Researcher: The target is a heavy-metal-binding protein from Pedobacter.

Target sequence: MKKLLTLAAGTLLFLSSCATRVNYIGRTYNPTTDVELFFNTNDVPKKFEVIGKIQGENYGFRNFERLQTKIVEEAKKHGADAIIISGMGDQFLGSEKKTTTETKGTTTTSTTTRADATVPTITADFIKYK

Starting binder: VLLFFDQMIKRKPDFKEELTELKEMIIKFRENGGDEETKEEIIQRAKKIAKKMSNAPDPQVAEKVLQITKLLIND

Here is the predicted structure of the unmutated complex.
Amino acid sequence: MKKLLTLAAGTLLFLSSCATRVNYIGRTYNPTTDVELFFNTNDVPKKFEVIGKIQGENYGFRNFERLQTKIVEEAKKHGADAIIISGMGDQFLGSEKKTTTETKGTTTTSTTTRADATVPTITADFIKYK
Amino acid sequence: VLLFFDQMIKRKPDFKEELTELKEMIIKFRENGGDEETKEEIIQRAKKIAKKMSNAPDPQVAEKVLQITKLLIND
Repeated sequence: MKKLLTLAAGTLLFLSSCATRVNYIGRTYNPTTDVELFFNTNDVPKKFEVIGKIQGENYGFRNFERLQTKIVEEAKKHGADAIIISGMGDQFLGSEKKTTTETKGTTTTSTTTRADATVPTITADFIKYK
Repeated sequence: VLLFFDQMIKRKPDFKEELTELKEMIIKFRENGGDEETKEEIIQRAKKIAKKMSNAPDPQVAEKVLQITKLLIND
């Protein structure tokens, strides 16, 4: 009956997975190879239909470049012809205060730091041309 | 490396020279590192370009110039 320790170790290993997460809601078509990128609906030169919406987040070590690449890969995978970026920025997750106290003889020194937790985020629409 | 920024330049040819200059500042900062003063200089340049773009018929892209600049220099 020592199975609980093995389960716990396995669970901890799973926590170290994927730093870039995407959440796609929409339809999927045959994969595309060429996906155009727009930052405004008005720049799209053709009639189109929105096929889905995506939100991507980069947890762990910041890598906005990887997040950009992941969004394009997801658009190709889901068969989009183009992407319309709706937002880019940092999503605030919370703050953590740390106070470090050091006592040396009769002298006590306290240091308080505040760390904001933010993640790079991209939101976008995937579209197909009509 | 600057996939989204390059596409933004492509979509806004009227601002090509200004955005290309900003792009070069960002690349130099990322390659060499920099201090908070240099980071603030880049942000102020991005704000200046965004202000000019807000006076154009397509102000939505103006905010995104600032957004992507901040993300790239804090990466």

Every structure and binding outcome here is computed, not measured.

Does D6N with K64L leave the target bound more firmly than our template, the starting binder, does?

Modeller: No, less firmly, by prediction. Binder K64, in helix 4, hydrogen-bonds to the backbone of target F39 and I85. Leucine still packs against target F39 and M88 but cannot make those bonds, and binder Q67 and N74 lose backbone bonds too. Position 6 has no steady contact either way, though D6N could still share the blame.

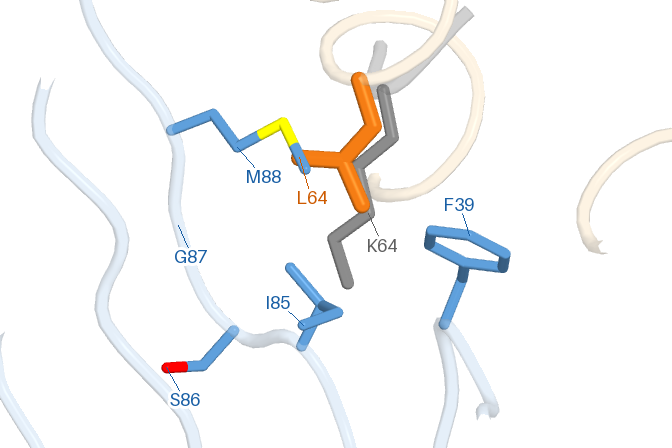
K64L beside target F39, I85 and M88, with the old side chain gray, the new one orange and target residues blue. These views use one predicted model apiece and draw its polar contacts as dashes; a bond that most other predictions lack is treated as absent in the text.

Researcher: Say we engineer L2H and K12Y into the binder. Predicted gain, loss, or no real change?

Modeller: A predicted loss. Binder K12, in a loop, forms a salt bridge with target D43. Tyrosine hydrogen-bonds to that aspartate but brings no positive charge, which may be the cost. Position 2 only grazes target E65 with either residue.

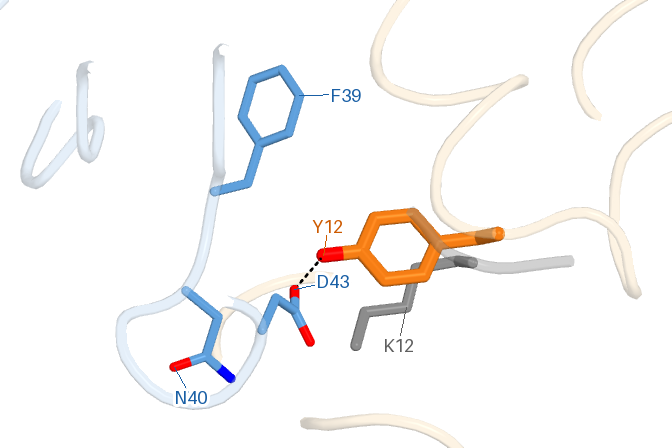
K12Y with target F39, N40 and D43.

Researcher: Categorise R11Q with K51Q: expected to enhance affinity, reduce it, or leave it alone?

Modeller: Strongly affinity-reducing, as modelled. Binder R11, in helix 1, pairs with target E36, hydrogen-bonds to the backbone of L37 and rests against F38. Glutamine keeps the last two interactions but gives up the salt bridge. Since binder position 51 makes no steady contact, that lost charge pair is the likelier cause.

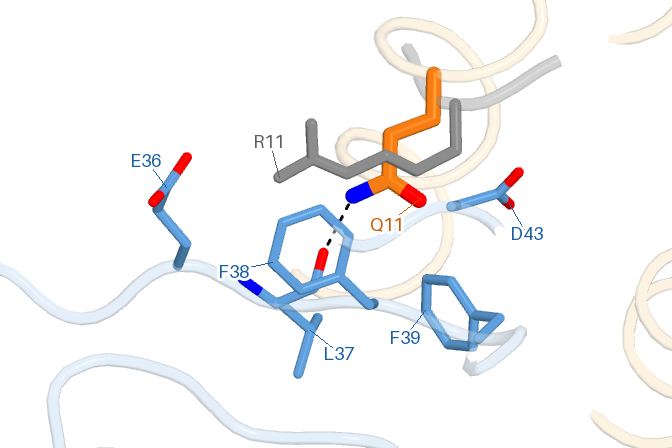
R11Q with target E36, L37 and F38.

Researcher: Would the L3Y and R30T variant hurt the binder's predicted grip?

Modeller: Yes, it is expected to weaken binding. Binder R30, in helix 2, has a salt bridge to target E65, which short, neutral threonine loses. Tyrosine at binder position 3 brushes target V35 and L37 as well as Q68 and V72, but such light contact seems to offer little in return.

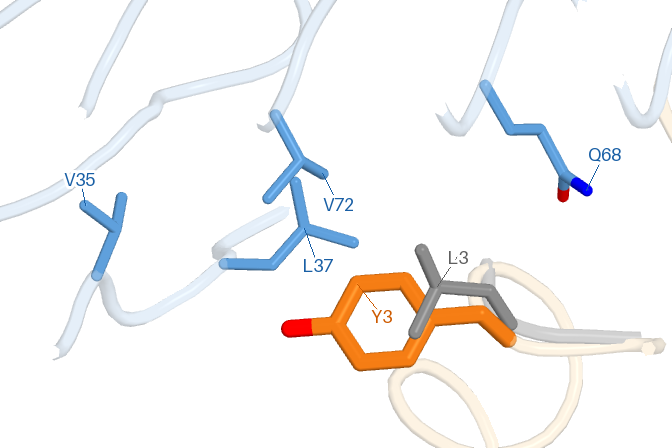
L3Y with target V35, L37, Q68 and V72.

Researcher: Does R30D with L71Y reduce how well the binder is predicted to hold on?

Modeller: Yes, the modelled hold is greatly reduced, and no reliable bound structure emerges. In the template, binder L71 in helix 4 nestles among target F64, M88, G89 and P120, where tyrosine may be too bulky. R30D also puts a negative charge where arginine paired with target E65. Either could be responsible.

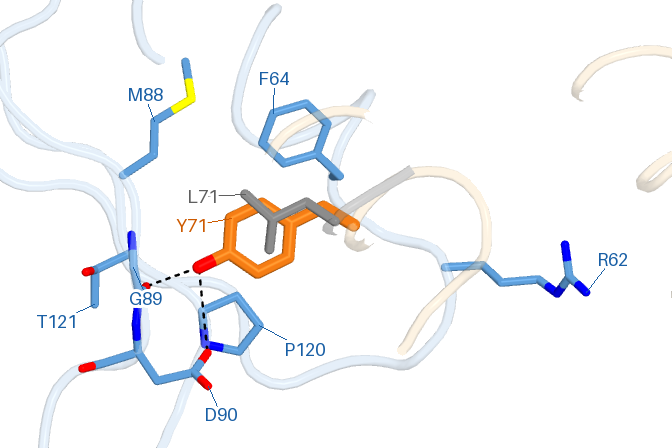
L71Y with target F64, M88, G89 and P120.

Researcher: Does L2M with F4H give firmer predicted binding than the template?

Modeller: No, far weaker in the prediction, with the binder's placement uncertain. Binder F4, in helix 1, normally sits among target L37, F39, Q68, I85, M88 and I122. That largely hydrophobic pocket should suit phenylalanine better than the smaller, polar histidine. Binder L2 hardly meets the target, so I suspect F4H.

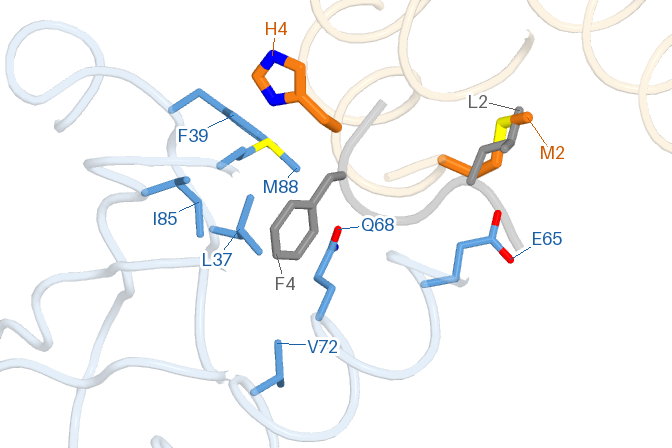
F4H and L2M with target L37, F39, E65, Q68, I85 and M88.

Researcher: Suppose we introduce R11V and D75E. Gain, loss, or no real change in the model?

Modeller: A large predicted loss, without a trustworthy pose. Valine cannot reproduce the salt bridge from binder R11 to target E36. The binder's terminal D75 hydrogen-bonds to the backbone of target N63 and F64, close to the like-charged E65, and a longer acid might fit poorly there. The two effects cannot be separated.

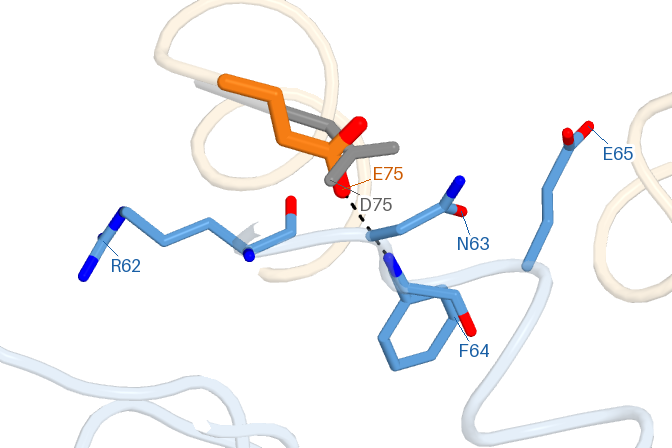
D75E with target R62, N63, F64 and E65.

Researcher: How would you classify the expected effect of F4Y with N74A on affinity?

Modeller: Sharply affinity-reducing in the prediction, and the docking is too uncertain to show new contacts. Tyrosine would bring a hydroxyl into the greasy pocket around binder F4, where it may find no partner. Binder N74 bonds to target R62 through its backbone, which alanine could in principle still do. That points toward F4Y without isolating it.

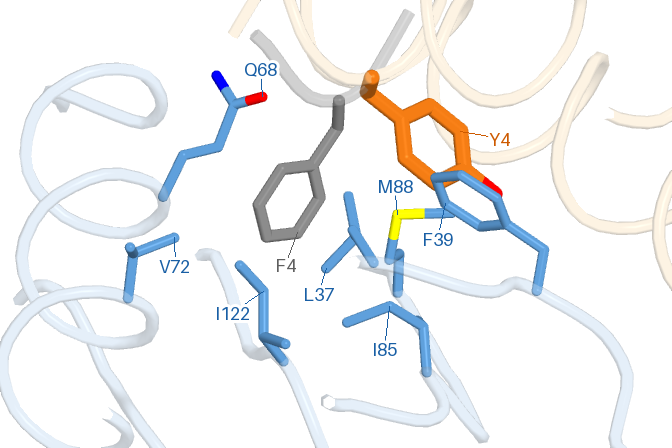
F4Y laid onto the earlier design's pose, with target L37, F39, I85, M88 and I122.

Researcher: Would L2K with R11V loosen the modelled grip?

Modeller: Yes, it should weaken binding greatly. Valine at binder position 11 gives up arginine's contacts with target E36, L37 and F38 and merely skims D43, while the new lysine finds no steady partner. Binder F4 also loses target I85 and I122, suggesting that the disturbance extends along helix 1.

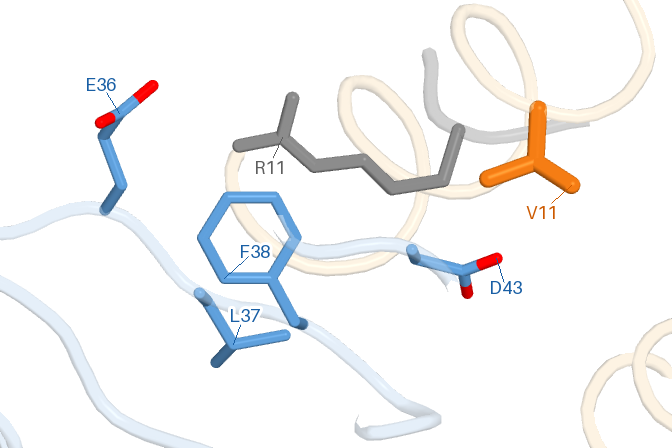
R11V with target E36, L37, F38 and D43.

Researcher: Does K64L with I68M reduce the predicted hold?

Modeller: No, the predicted hold becomes firmer, and this variant is now the template. Binder L64 trades lysine's backbone hydrogen bonds for packing against target F39, I85, G87 and M88. Binder M68, also in helix 4, touches target F64 and M88 as isoleucine did, and its flexibility may help both residues settle into this hydrophobic patch. K64L fared worse alongside D6N, so its partner seems to matter, and the credit goes to the pair.

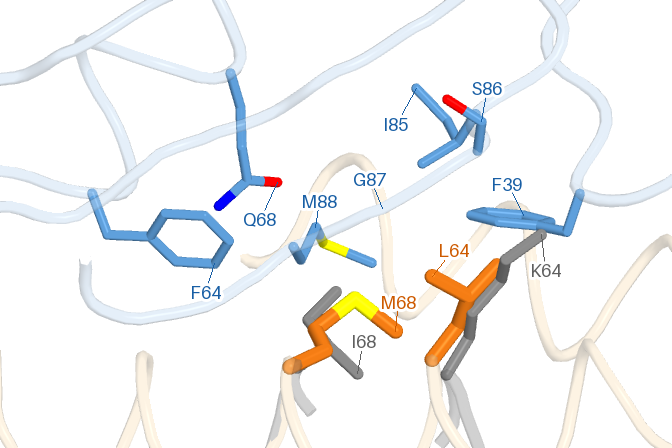
K64L and I68M with target F39, F64, I85, G87 and M88.

Researcher: With V1P and D58L, is the target modelled as more firmly bound than with that template?

Modeller: Yes, more firmly, by prediction, so both mutations are carried forward as the new template. Binder residue 1 had a backbone hydrogen bond to target E65; as proline it packs against E65 and makes a backbone bond to Q68. Loop residue D58 bonded to target N40 but lay near the negative D43. Leucine only brushes N40, yet removes that likely repulsion, and binder K12 picks up a bond to N40. Either mutation could account for the gain.

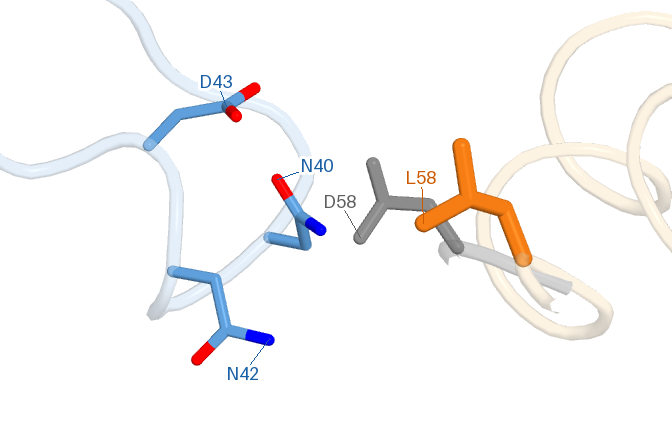
D58L with target N40, N42 and D43.

Researcher: Say we add L2M and L64Y. Does computed binding rise, fall, or stay level?

Modeller: No real change is predicted, so the template stays. Tyrosine at binder position 64 keeps the packing on target F39, I85 and G87, drops M88, and hydrogen-bonds to the backbone of I85 and S86. Binder K12 meanwhile loses its bond to target N40, so gains and losses may cancel. Position 2 remains marginal.

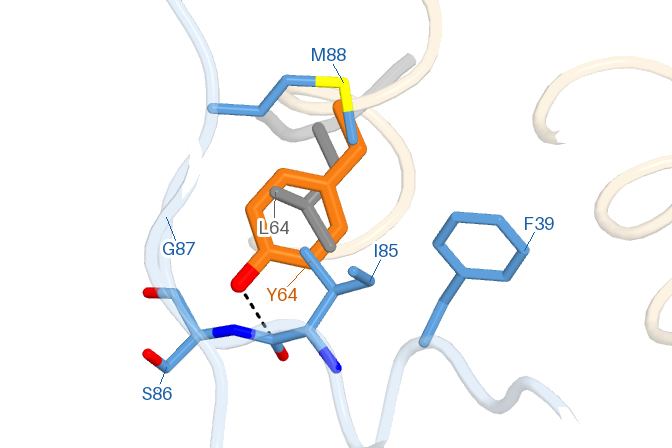
L64Y with target F39, I85, S86, G87 and M88.

Researcher: Categorise K12R with L64F by predicted affinity: enhancing, reducing, or neutral?

Modeller: Heavily affinity-reducing, as computed. Arginine at binder position 12 keeps the salt bridge to target D43 but lacks the bond to N40. Phenylalanine retains all of leucine's packing partners, without tyrosine's hydrogen bonds. The previous variant tolerated both a ring here and the loss of that N40 bond, so the contacts don't explain so large a drop.

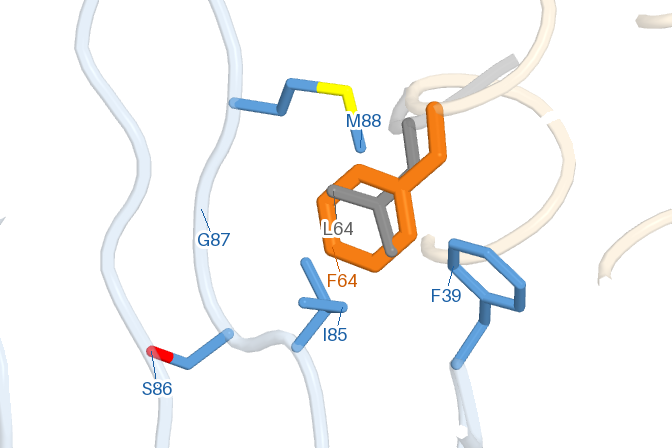
L64F with target F39, I85, S86, G87 and M88.

Researcher: Would L2D with R11H hurt the expected grip?

Modeller: Yes, predicted binding is much weaker. Histidine at binder position 11 keeps the bond to the backbone of target L37 and the contact with F38, but loses E36 and F39. Every replacement for R11 so far has come with a large loss, suggesting that its reach and charge matter, though none was tested alone. The new aspartate also sits near target E65, where repulsion may add to the cost.

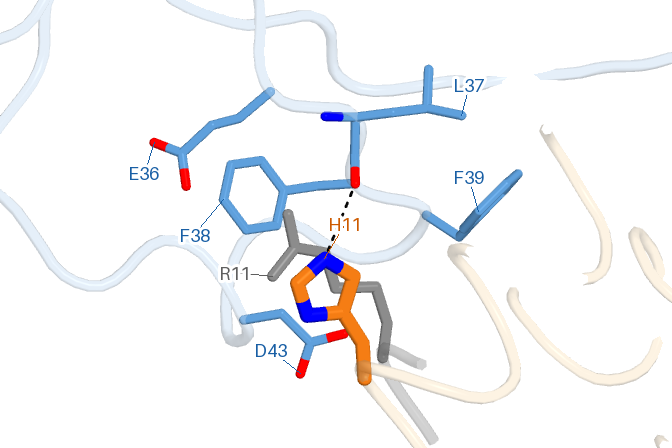
R11H with target E36, L37, F38 and F39.

Researcher: Does F4M with M8E lessen the modelled hold?

Modeller: Yes, the predicted hold is much reduced. Methionine at binder position 4 stays in the pocket and touches target F39, but loses I71, I122 and the backbone bond to Q68. It probably fills the space less well than a ring. At binder position 8, glutamate still lies against target F39 but puts a negative charge near D43. Both mutations plausibly hurt.

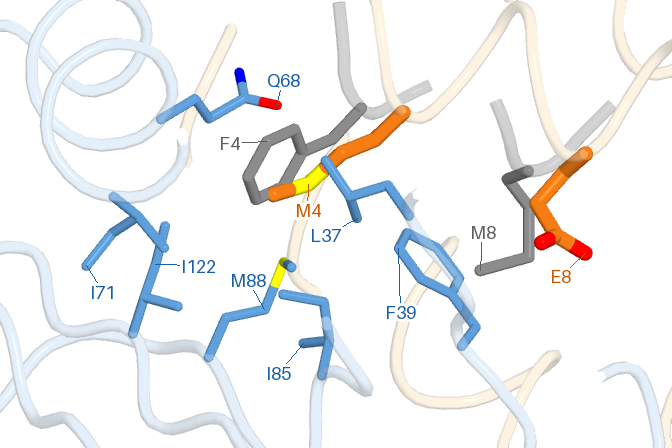
F4M and M8E with target L37, F39, Q68, I71 and I122.

Researcher: Does Q60M with V61I secure the target more firmly in the prediction?

Modeller: No, predicted binding is far weaker, and no dependable complex forms. Both positions are in the binder's helix 4, where Q60 just grazes target S86 and V61 rests on N40. Isoleucine might crowd that spot, but these modest contacts leave the size of the loss unexplained.

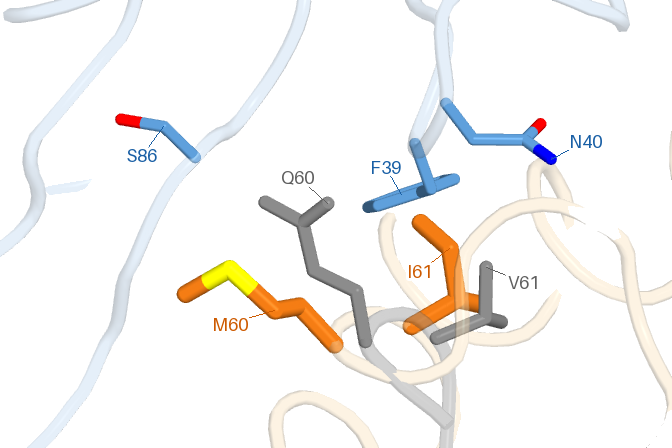
Q60M and V61I laid onto the earlier design's pose, with target F39, N40 and S86.

Researcher: Suppose we make L2I and L3T. Predicted gain, loss, or neither?

Modeller: A large predicted loss, with no convincing bound arrangement. Both binder leucines lightly touch target Q68, and L3 also brushes V72, so contacts offer little explanation. Isoleucine and threonine branch close to the backbone and favor helices less than leucine does, which might unsettle the start of helix 1 beside binder F4.

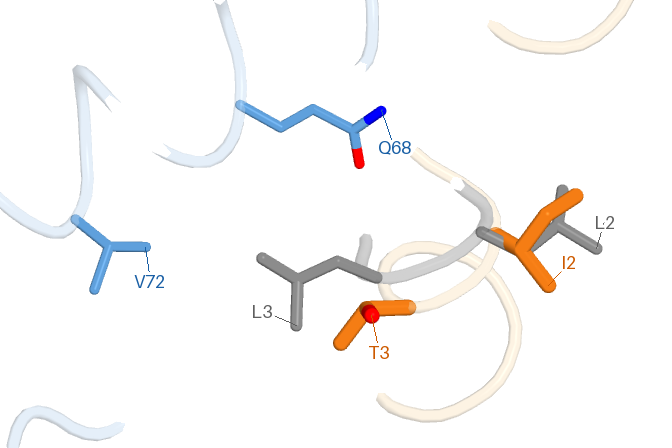
L3T and L2I laid onto the earlier design's pose, with target Q68 and V72.

Researcher: Which category does the model give Q7A with Q60D: enhancing, reducing, or neutral?

Modeller: Affinity-neutral, by prediction, and the template is kept. Alanine at binder position 7 still packs against target L37 and F39, so glutamine's amide seems dispensable. Aspartate at binder position 60 gives up only a faint touch on target S86.

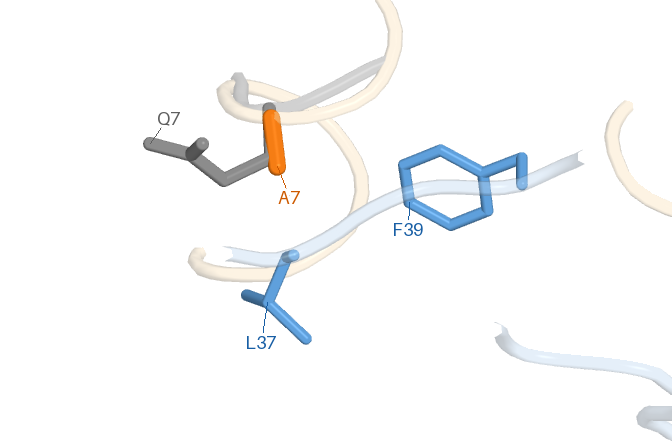
Q7A with target L37 and F39.

Researcher: Which design is best overall?

Modeller: The template carrying V1P, D58L, K64L and I68M. It is predicted to bind far better than the starting binder, with a confidently modelled interface.

Final binder: PLLFFDQMIKRKPDFKEELTELKEMIIKFRENGGDEETKEEIIQRAKKIAKKMSNAPLPQVAELVLQMTKLLIND

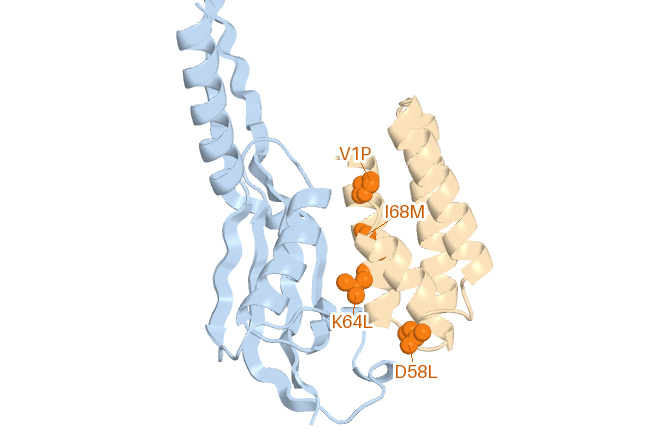
The whole final complex, with the target pale blue, the binder pale orange and side chains that differ from the start as orange spheres.

Researcher: What does this target want from a binder?

Modeller: The predictions favor a hydrophobic center with positive charges at its edge, though the mutations all came in pairs, so single-position preferences are inferences. Binder position 4 is best served by phenylalanine, in the pocket of target L37, I71, I85, M88 and I122. In helix 4, binder L64, M68, L71 and L72 cover the patch around target F39, F64 and M88, with tyrosine also tolerated at 64. Binder R11 supplies a long, positive side chain for target E36, and K12 does the same for D43. Proline at binder position 1 and leucine at 58 are favored together, while 7 can be small.

The predictions argue against replacing binder F4 or R11, and against acidic side chains near target D43 or E65, such as at binder positions 2, 8 and 30. They also suggest caution with a bulky ring at binder position 71, and with mutating lightly contacting residues at the start of either binding helix.